# Exploring a minibinder's interface with a finger millet SKP1-like protein

The target is a SKP1-like protein from finger millet, Eleusine coracana subsp. coracana. The site lies in its C-terminal portion, across several helices and their adjoining loops.

Target sequence: MAAAEESGVGGNNGAARMVTLISSDNARFEVDEAAASLLPTVHRVMIEGGGGDGIPLPEVDAVTLSKVLEYCIKHAPGDGGAAAVDRRELEVFDMEFVNIDQSMLCSLANAAYHLDVKGLVEITCQKVADMMTGKSPEQLRRIFCLPDPTPEEQAELDLVRQQNSWAFE

Starting minibinder, 83 residues: MSVFEKLAELKEYFKEQDTVQAVILLKFLDSFEEKIEEIDEDEKEEIEEAFLDNAEEIYIFLQANFGEELAKEFLEYAEKLAQ

Folding the sequences together gives this model.
Amino acid sequence: MAAAEESGVGGNNGAARMVTLISSDNARFEVDEAAASLLPTVHRVMIEGGGGDGIPLPEVDAVTLSKVLEYCIKHAPGDGGAAAVDRRELEVFDMEFVNIDQSMLCSLANAAYHLDVKGLVEITCQKVADMMTGKSPEQLRRIFCLPDPTPEEQAELDLVRQQNSWAFE
Amino acid sequence: MSVFEKLAELKEYFKEQDTVQAVILLKFLDSFEEKIEEIDEDEKEEIEEAFLDNAEEIYIFLQANFGEELAKEFLEYAEKLAQ
Repeated sequence: MAAAEESGVGGNNGAARMVTLISSDNARFEVDEAAASLLPTVHRVMIEGGGGDGIPLPEVDAVTLSKVLEYCIKHAPGDGGAAAVDRRELEVFDMEFVNIDQSMLCSLANAAYHLDVKGLVEITCQKVADMMTGKSPEQLRRIFCLPDPTPEEQAELDLVRQQNSWAFE
Repeated sequence: MSVFEKLAELKEYFKEQDTVQAVILLKFLDSFEEKIEEIDEDEKEEIEEAFLDNAEEIYIFLQANFGEELAKEFLEYAEKLAQ
């Protein structure tokens, strides 16, 4: 177990244990153990005494990792016994946090899933699922970067639509 | 196969997929199921109509994230239901 040496040798009291995370594009992020506890893979490495040279996260770029860590810092355990007000604050934060452009939302959902940030998976995946409702086929294909349907595919879709035209009112 | 049986079949399949896309689809299906559970279970045609309202969204999601063959299998069910 390598001891972390703090730069504040001259009287720093209560220094939090820090870990460095390294994005796929080699950006470095320092987070304390409280925030890291929401990243199970990272936290396990810290508990096992690893990560002294930084923990590489090769599948998450800096922009996305920054957003993941923003979530983890906000949700980090502090004092226990959070009141209903604290829960309300987190609910407001989460609703605003996922109110972002679709490309970023999808990247964030993928990163949360890979890093096993359970709460972030829940809110991002729910937001994507909600956004699917009421979209036209053209909108959905653009969201998922799909090509236009072939004539055969379009005919199949048109048949379903014709048989369900009452449903699209 | 009833709409509820089809939903159960889809949910069982996607619970076994280890992808974020499966989590997204499951959340979509859960929300949809909650809505149709408000419909009297004896109103089969109303339940089928509600399912078909979402068929295109499900098809496109499956096509994008799980491949054309699974998407077409789903579309065949929806087409038969609509007949």

All structures and outcomes here are computed predictions, untested in the lab. Mutations are always in the binder, and each mutant is built from and compared with the current lead, initially the starting design.

## 1. What do Val23Tyr and Glu79Ser do together?

The pair ranks worse. In helix 2, tyrosine keeps valine's contacts with target Tyr113 and Cys125 and hydrogen-bonds to target Glu122, but binder Lys27 loses its packing against that glutamate. In helix 4, serine only grazes the target. Either mutation could be responsible.

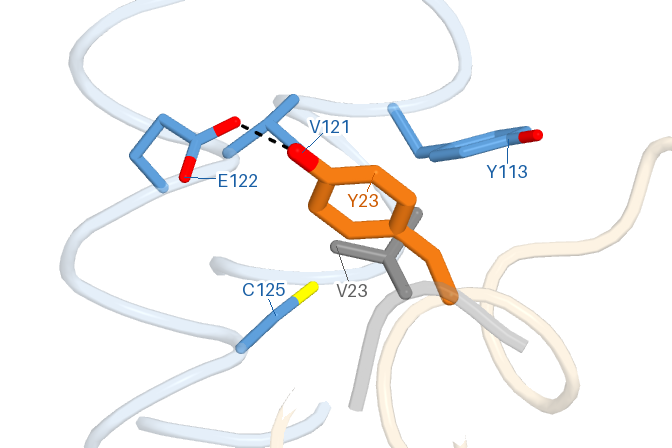
Val23Tyr with target Tyr113, Glu122 and Cys125, showing the old side chain in gray, the new in orange and the target's residues in blue. Dashes in these pictures mark polar contacts in a single prediction; only those that persist from model to model count as bonds in the text.

## 2. Does Lys72Arg make a difference?

The ranking hardly moves. This helix 4 lysine has no lasting target contact, while arginine forms a salt bridge with target Glu156, apparently adding little.

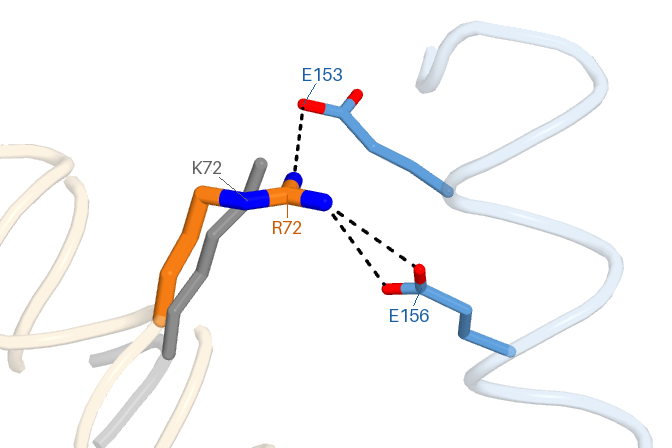
Lys72Arg beside target Glu153 and Glu156.

## 3. How does Phe28Val fare?

It is predicted to be harmless, though no improvement. The smaller helix 2 side chain retains target Ala129 and loses Met132, suggesting the ring is dispensable here.

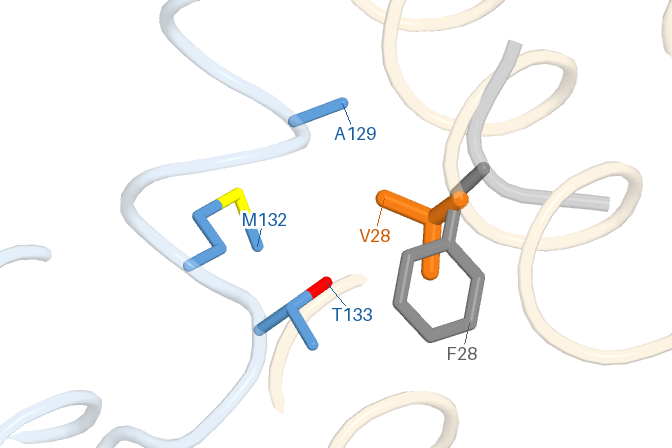
Phe28Val near target Ala129, Met132 and Thr133.

## 4. What happens with Ile24Tyr?

The modelled interaction gets weaker. Isoleucine in helix 2 nestles against target Cys125, Val128 and Ala129. Tyrosine trades Ala129 for Ala109 and the binder shifts, perhaps because the ring is too bulky for this nonpolar patch.

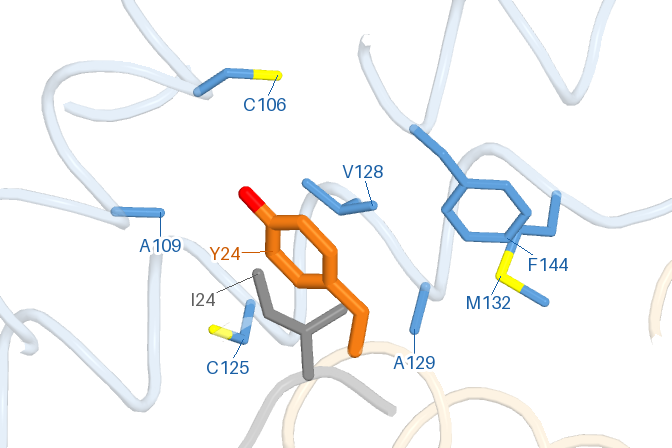
Ile24Tyr among target Ala109, Cys125, Val128 and Ala129.

## 5. What does Ile24Glu do?

This mutant ranks far worse, and the binder cannot be placed reliably. A likely reason is the cost of stripping water from a charge to bury it in isoleucine's nonpolar patch.

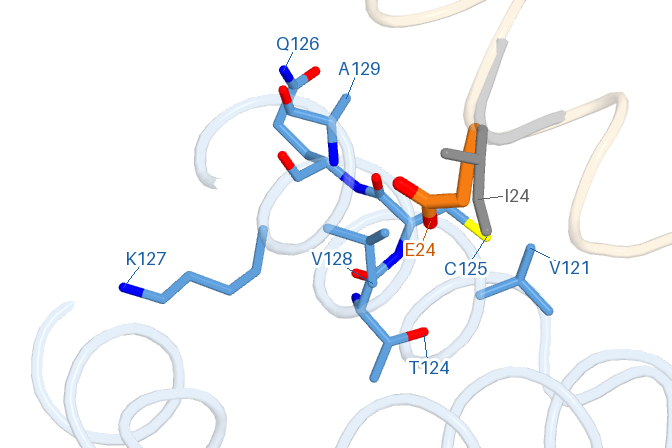
Ile24Glu laid onto the earlier design's pose, with target Cys125, Val128 and Ala129.

## 6. How does Ile60Arg compare?

It is predicted to impair binding severely. From helix 3, isoleucine touches target Pro137, Leu140, Arg141 and Phe144. Arginine instead reaches target Pro149 and forms a salt bridge with Glu153, while sitting near the like charge of Arg141. Lost hydrophobic packing and repulsion probably outweigh the new bridge.

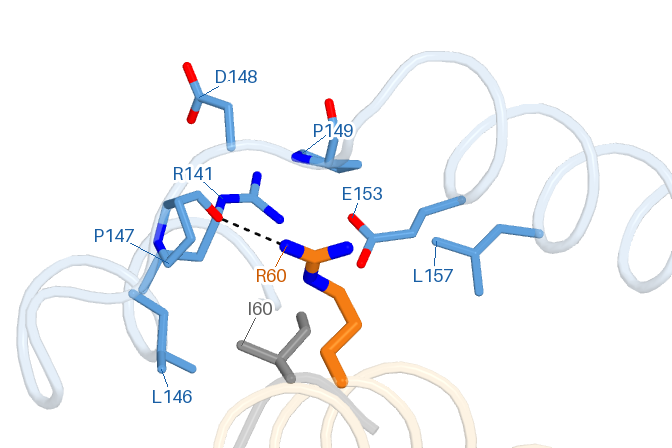
Ile60Arg with target Arg141, Pro149 and Glu153.

## 7. Does Leu75Met change anything?

By the score, very little. This helix 4 position swaps contact with target Glu156 for Val160, and either nonpolar side chain seems to serve.

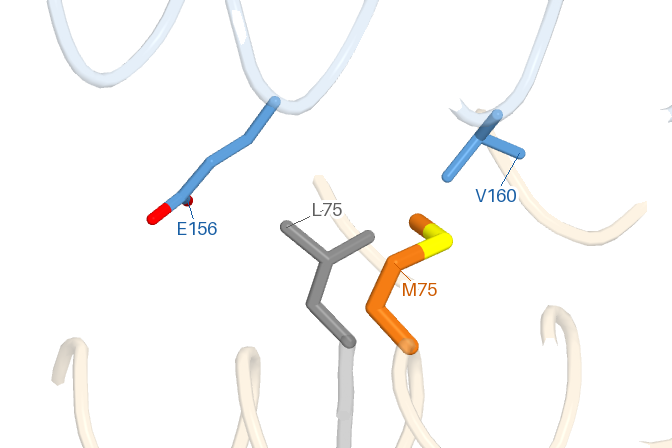
Leu75Met beside target Glu156 and Val160.

## 8. What follows from Glu56Asp?

The mutant ranks about level with the current lead. Glutamate in helix 3 touches target Pro137 and Leu157 and forms a salt bridge with Arg161, whereas the shorter aspartate merely brushes target Leu140. The contacts don't explain why this loss is tolerated.

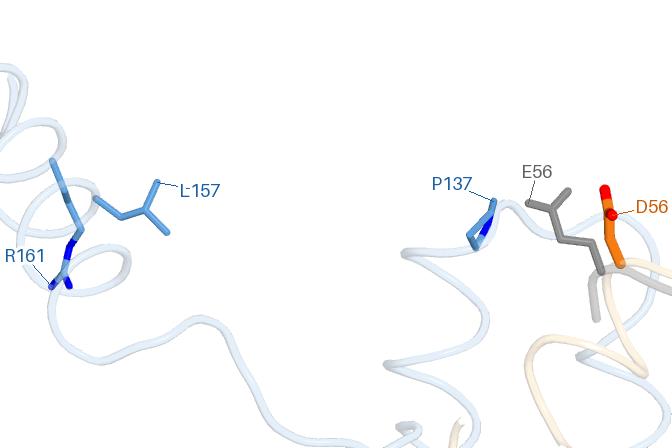
Glu56Asp with target Pro137, Leu157 and Arg161.

## 9. How do Lys27Asn and Phe61Arg perform?

They rank far worse, leaving no trustworthy model of the complex. In the current lead, Lys27 in helix 2 forms a salt bridge with target Glu122, and Phe61 in helix 3 rests against target Met132 and Phe144. A charge in that greasy spot is a plausible culprit, but neither mutation is tested alone.

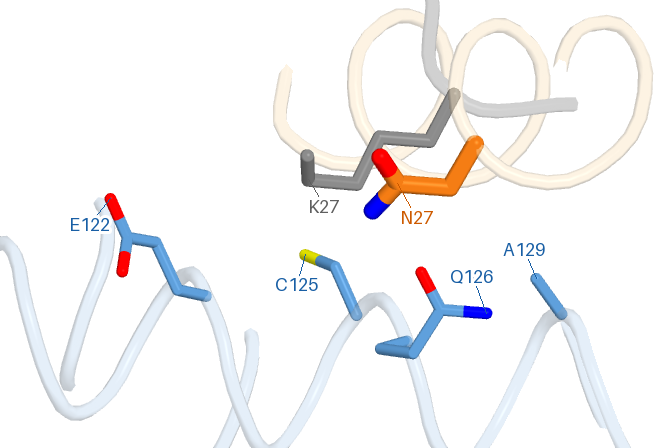
Lys27Asn near target Glu122, Cys125 and Gln126.

## 10. What comes of Gln63Glu with Glu79Tyr?

The combination is inferior by the score. In helix 3, position 63 leaves target Leu146 and brings a negative charge near Glu153. Tyrosine gains contact with target Val160, Arg161 and Asn164. Repulsion may offset that packing, though the effects cannot be separated.

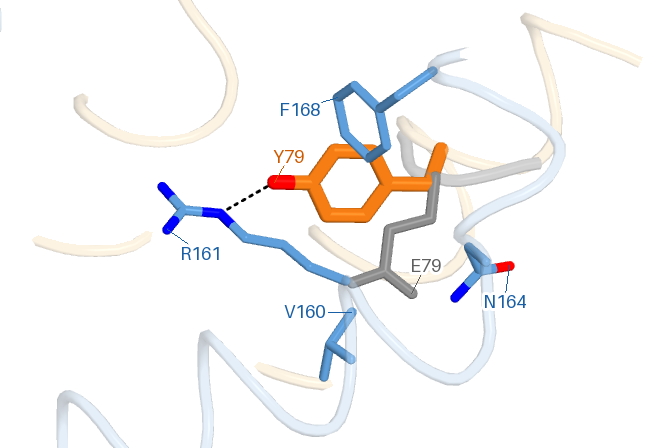
Glu79Tyr with target Val160, Arg161 and Asn164, the old binder laid onto the new pose.

## 11. Where do Lys27Gln and Glu49Arg land?

This mutant ranks worse. Glutamine gives up the salt bridge to target Glu122 and hydrogen-bonds to the backbone of target Gln126. Position 49, in helix 3, makes no persistent target contact before or after, but an indirect effect remains possible.

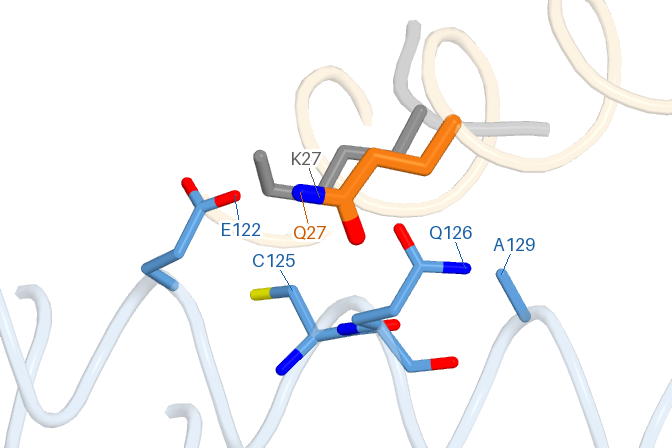
Lys27Gln beside target Glu122, Cys125 and Gln126.

## 12. What is the effect of Ile24Asp?

It is predicted to be very harmful, and the binder's placement becomes uncertain. As with glutamate, a carboxylate probably suits the surface around target Val128 poorly.

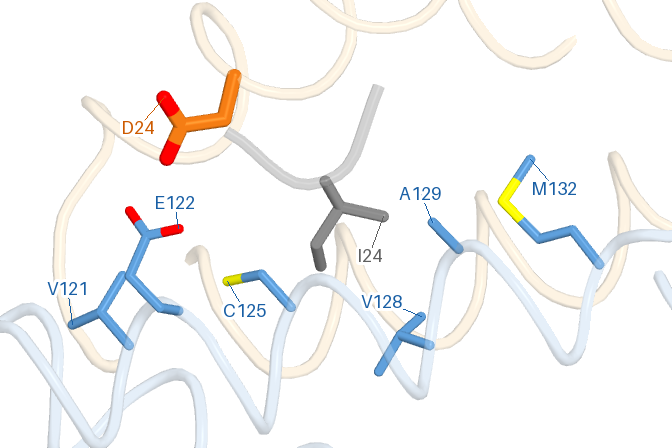
Ile24Asp laid onto the earlier design's pose, with target Cys125, Val128 and Ala129.

## 13. How does Glu57Ile fare?

It is predicted to improve binding and becomes the current lead. This helix 3 position keeps its contact with target Leu140 and adds Met132. Both are hydrophobic, so isoleucine is plausibly a better neighbour than a charged glutamate.

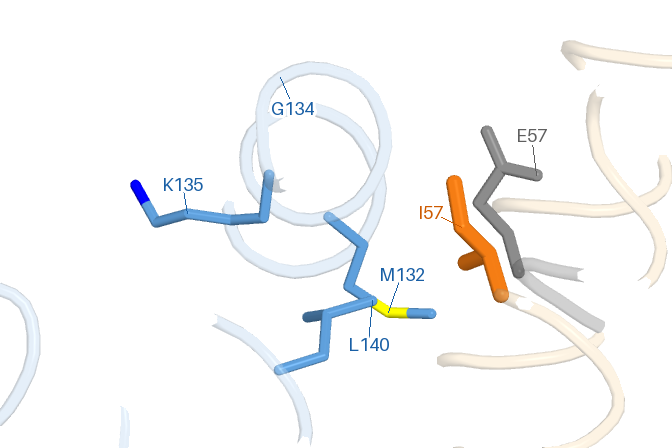
Glu57Ile with target Met132 and Leu140.

## 14. What do Leu52Phe and Ala64His do?

The modelled interaction gets much weaker. Both sit in helix 3. Leucine only skims target Val160, while phenylalanine reaches Arg161 and Asn164. Histidine keeps alanine's partners, target Phe144 and Leu146, but binder Phe61 loses contact with Phe144. Crowding is possible, with neither mutation clearly to blame.

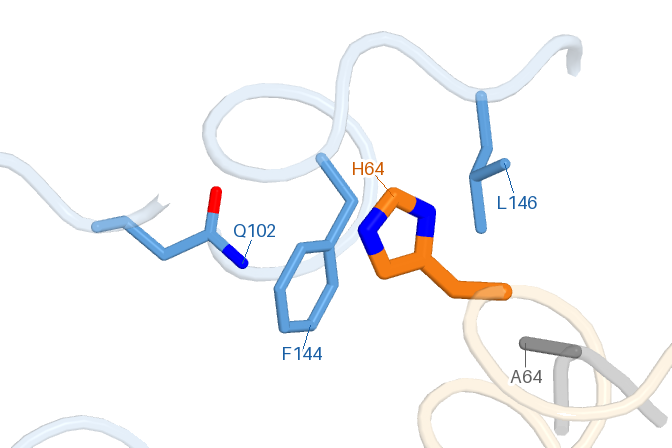
Ala64His near target Gln102, Phe144 and Leu146.

## 15. How do Lys27Leu and Gln63Leu perform?

The pair ranks better and joins Glu57Ile in the current lead. Leu27 stays against target Cys125 and Gln126 without the salt bridge to Glu122. Position 63 exchanges the hydrogen bond it has in the preceding lead, to target Glu153, for packing against Leu146. Nonpolar contact may be worth more than those polar links, though the credit belongs to the pair.

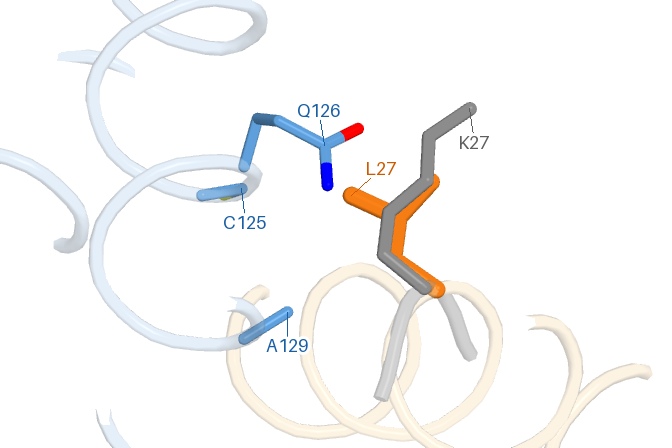
Lys27Leu with target Cys125, Gln126 and Ala129, the old binder laid onto the new pose.

## 16. Does Ala82Gly matter?

It is predicted to be neutral and is not kept. Alanine, near the end of helix 4, lies against target Gln163 and Asn164, which glycine scarcely reaches. The methyl group seems to contribute little.

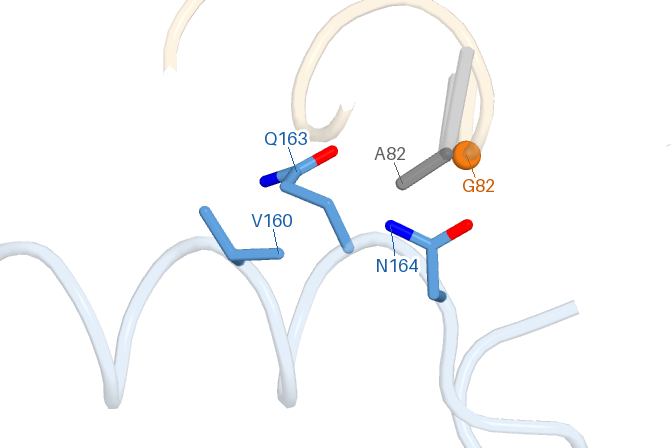
Ala82Gly beside target Gln163 and Asn164.

## 17. What happens with Glu79Leu?

The mutant is far inferior by the score. Glutamate touches target Val160, and leucine adds Glu156 and Leu159. Elsewhere, binder Lys6, Val23 and Leu52 lose contacts with target Asn164, Tyr113 and Arg161, respectively. The local contacts don't explain the drop, but these wider losses might.

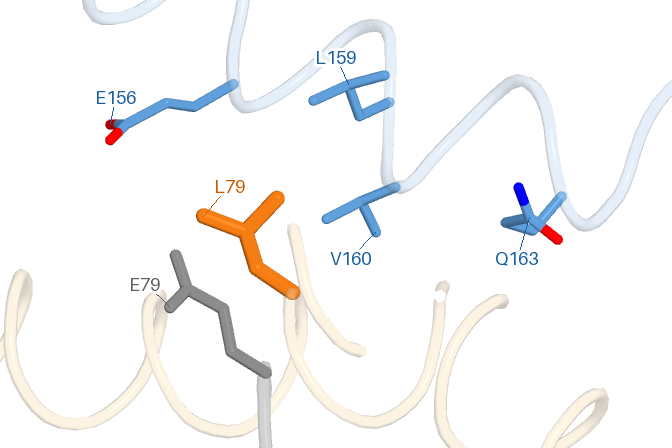
Glu79Leu with target Glu156, Leu159 and Val160.

## What this target wants from a binder

The best design carries Lys27Leu, Glu57Ile and Gln63Leu. It ranks better than the start, and its interface is predicted with confidence.

Final sequence: MSVFEKLAELKEYFKEQDTVQAVILLLFLDSFEEKIEEIDEDEKEEIEEAFLDNAEIIYIFLLANFGEELAKEFLEYAEKLAQ

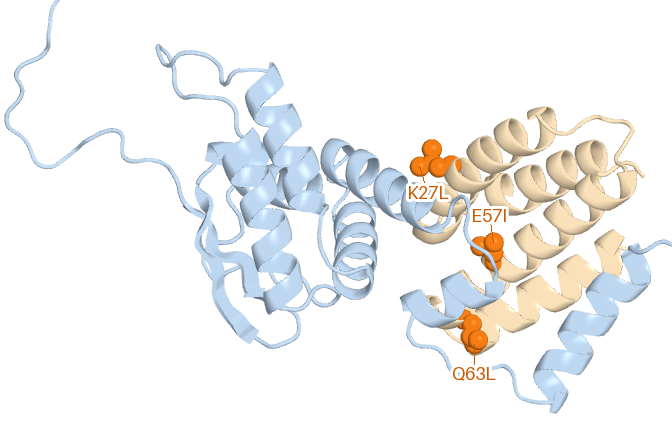
The final complex, with the target pale blue, the binder pale orange and side chains that differ from the start as orange spheres.

The predictions favor a largely hydrophobic interface carried by binder helices 2 and 3. Ile24, against target Cys125 and Val128, and Ile60, against target Pro137, Leu140 and Arg141, look like anchors that call for aliphatic side chains. Isoleucine at 57, beside target Leu140, is the only mutation predicted to help on its own. Leucines at 27 and 63 are favored together. Binder Phe61 and Ala64, both touching target Phe144, seem best kept aromatic and small, respectively, although that evidence comes from double mutants.

The predictions disfavor acids or tyrosine at binder position 24, arginine at 60 and leucine at 79, so added hydrophobicity is no general recipe. Positions 28, 56, 72, 75 and 82 tolerate the changes tried. Overall, the models favor matching side chains to the target's nonpolar patches over simply adding contacts or salt bridges.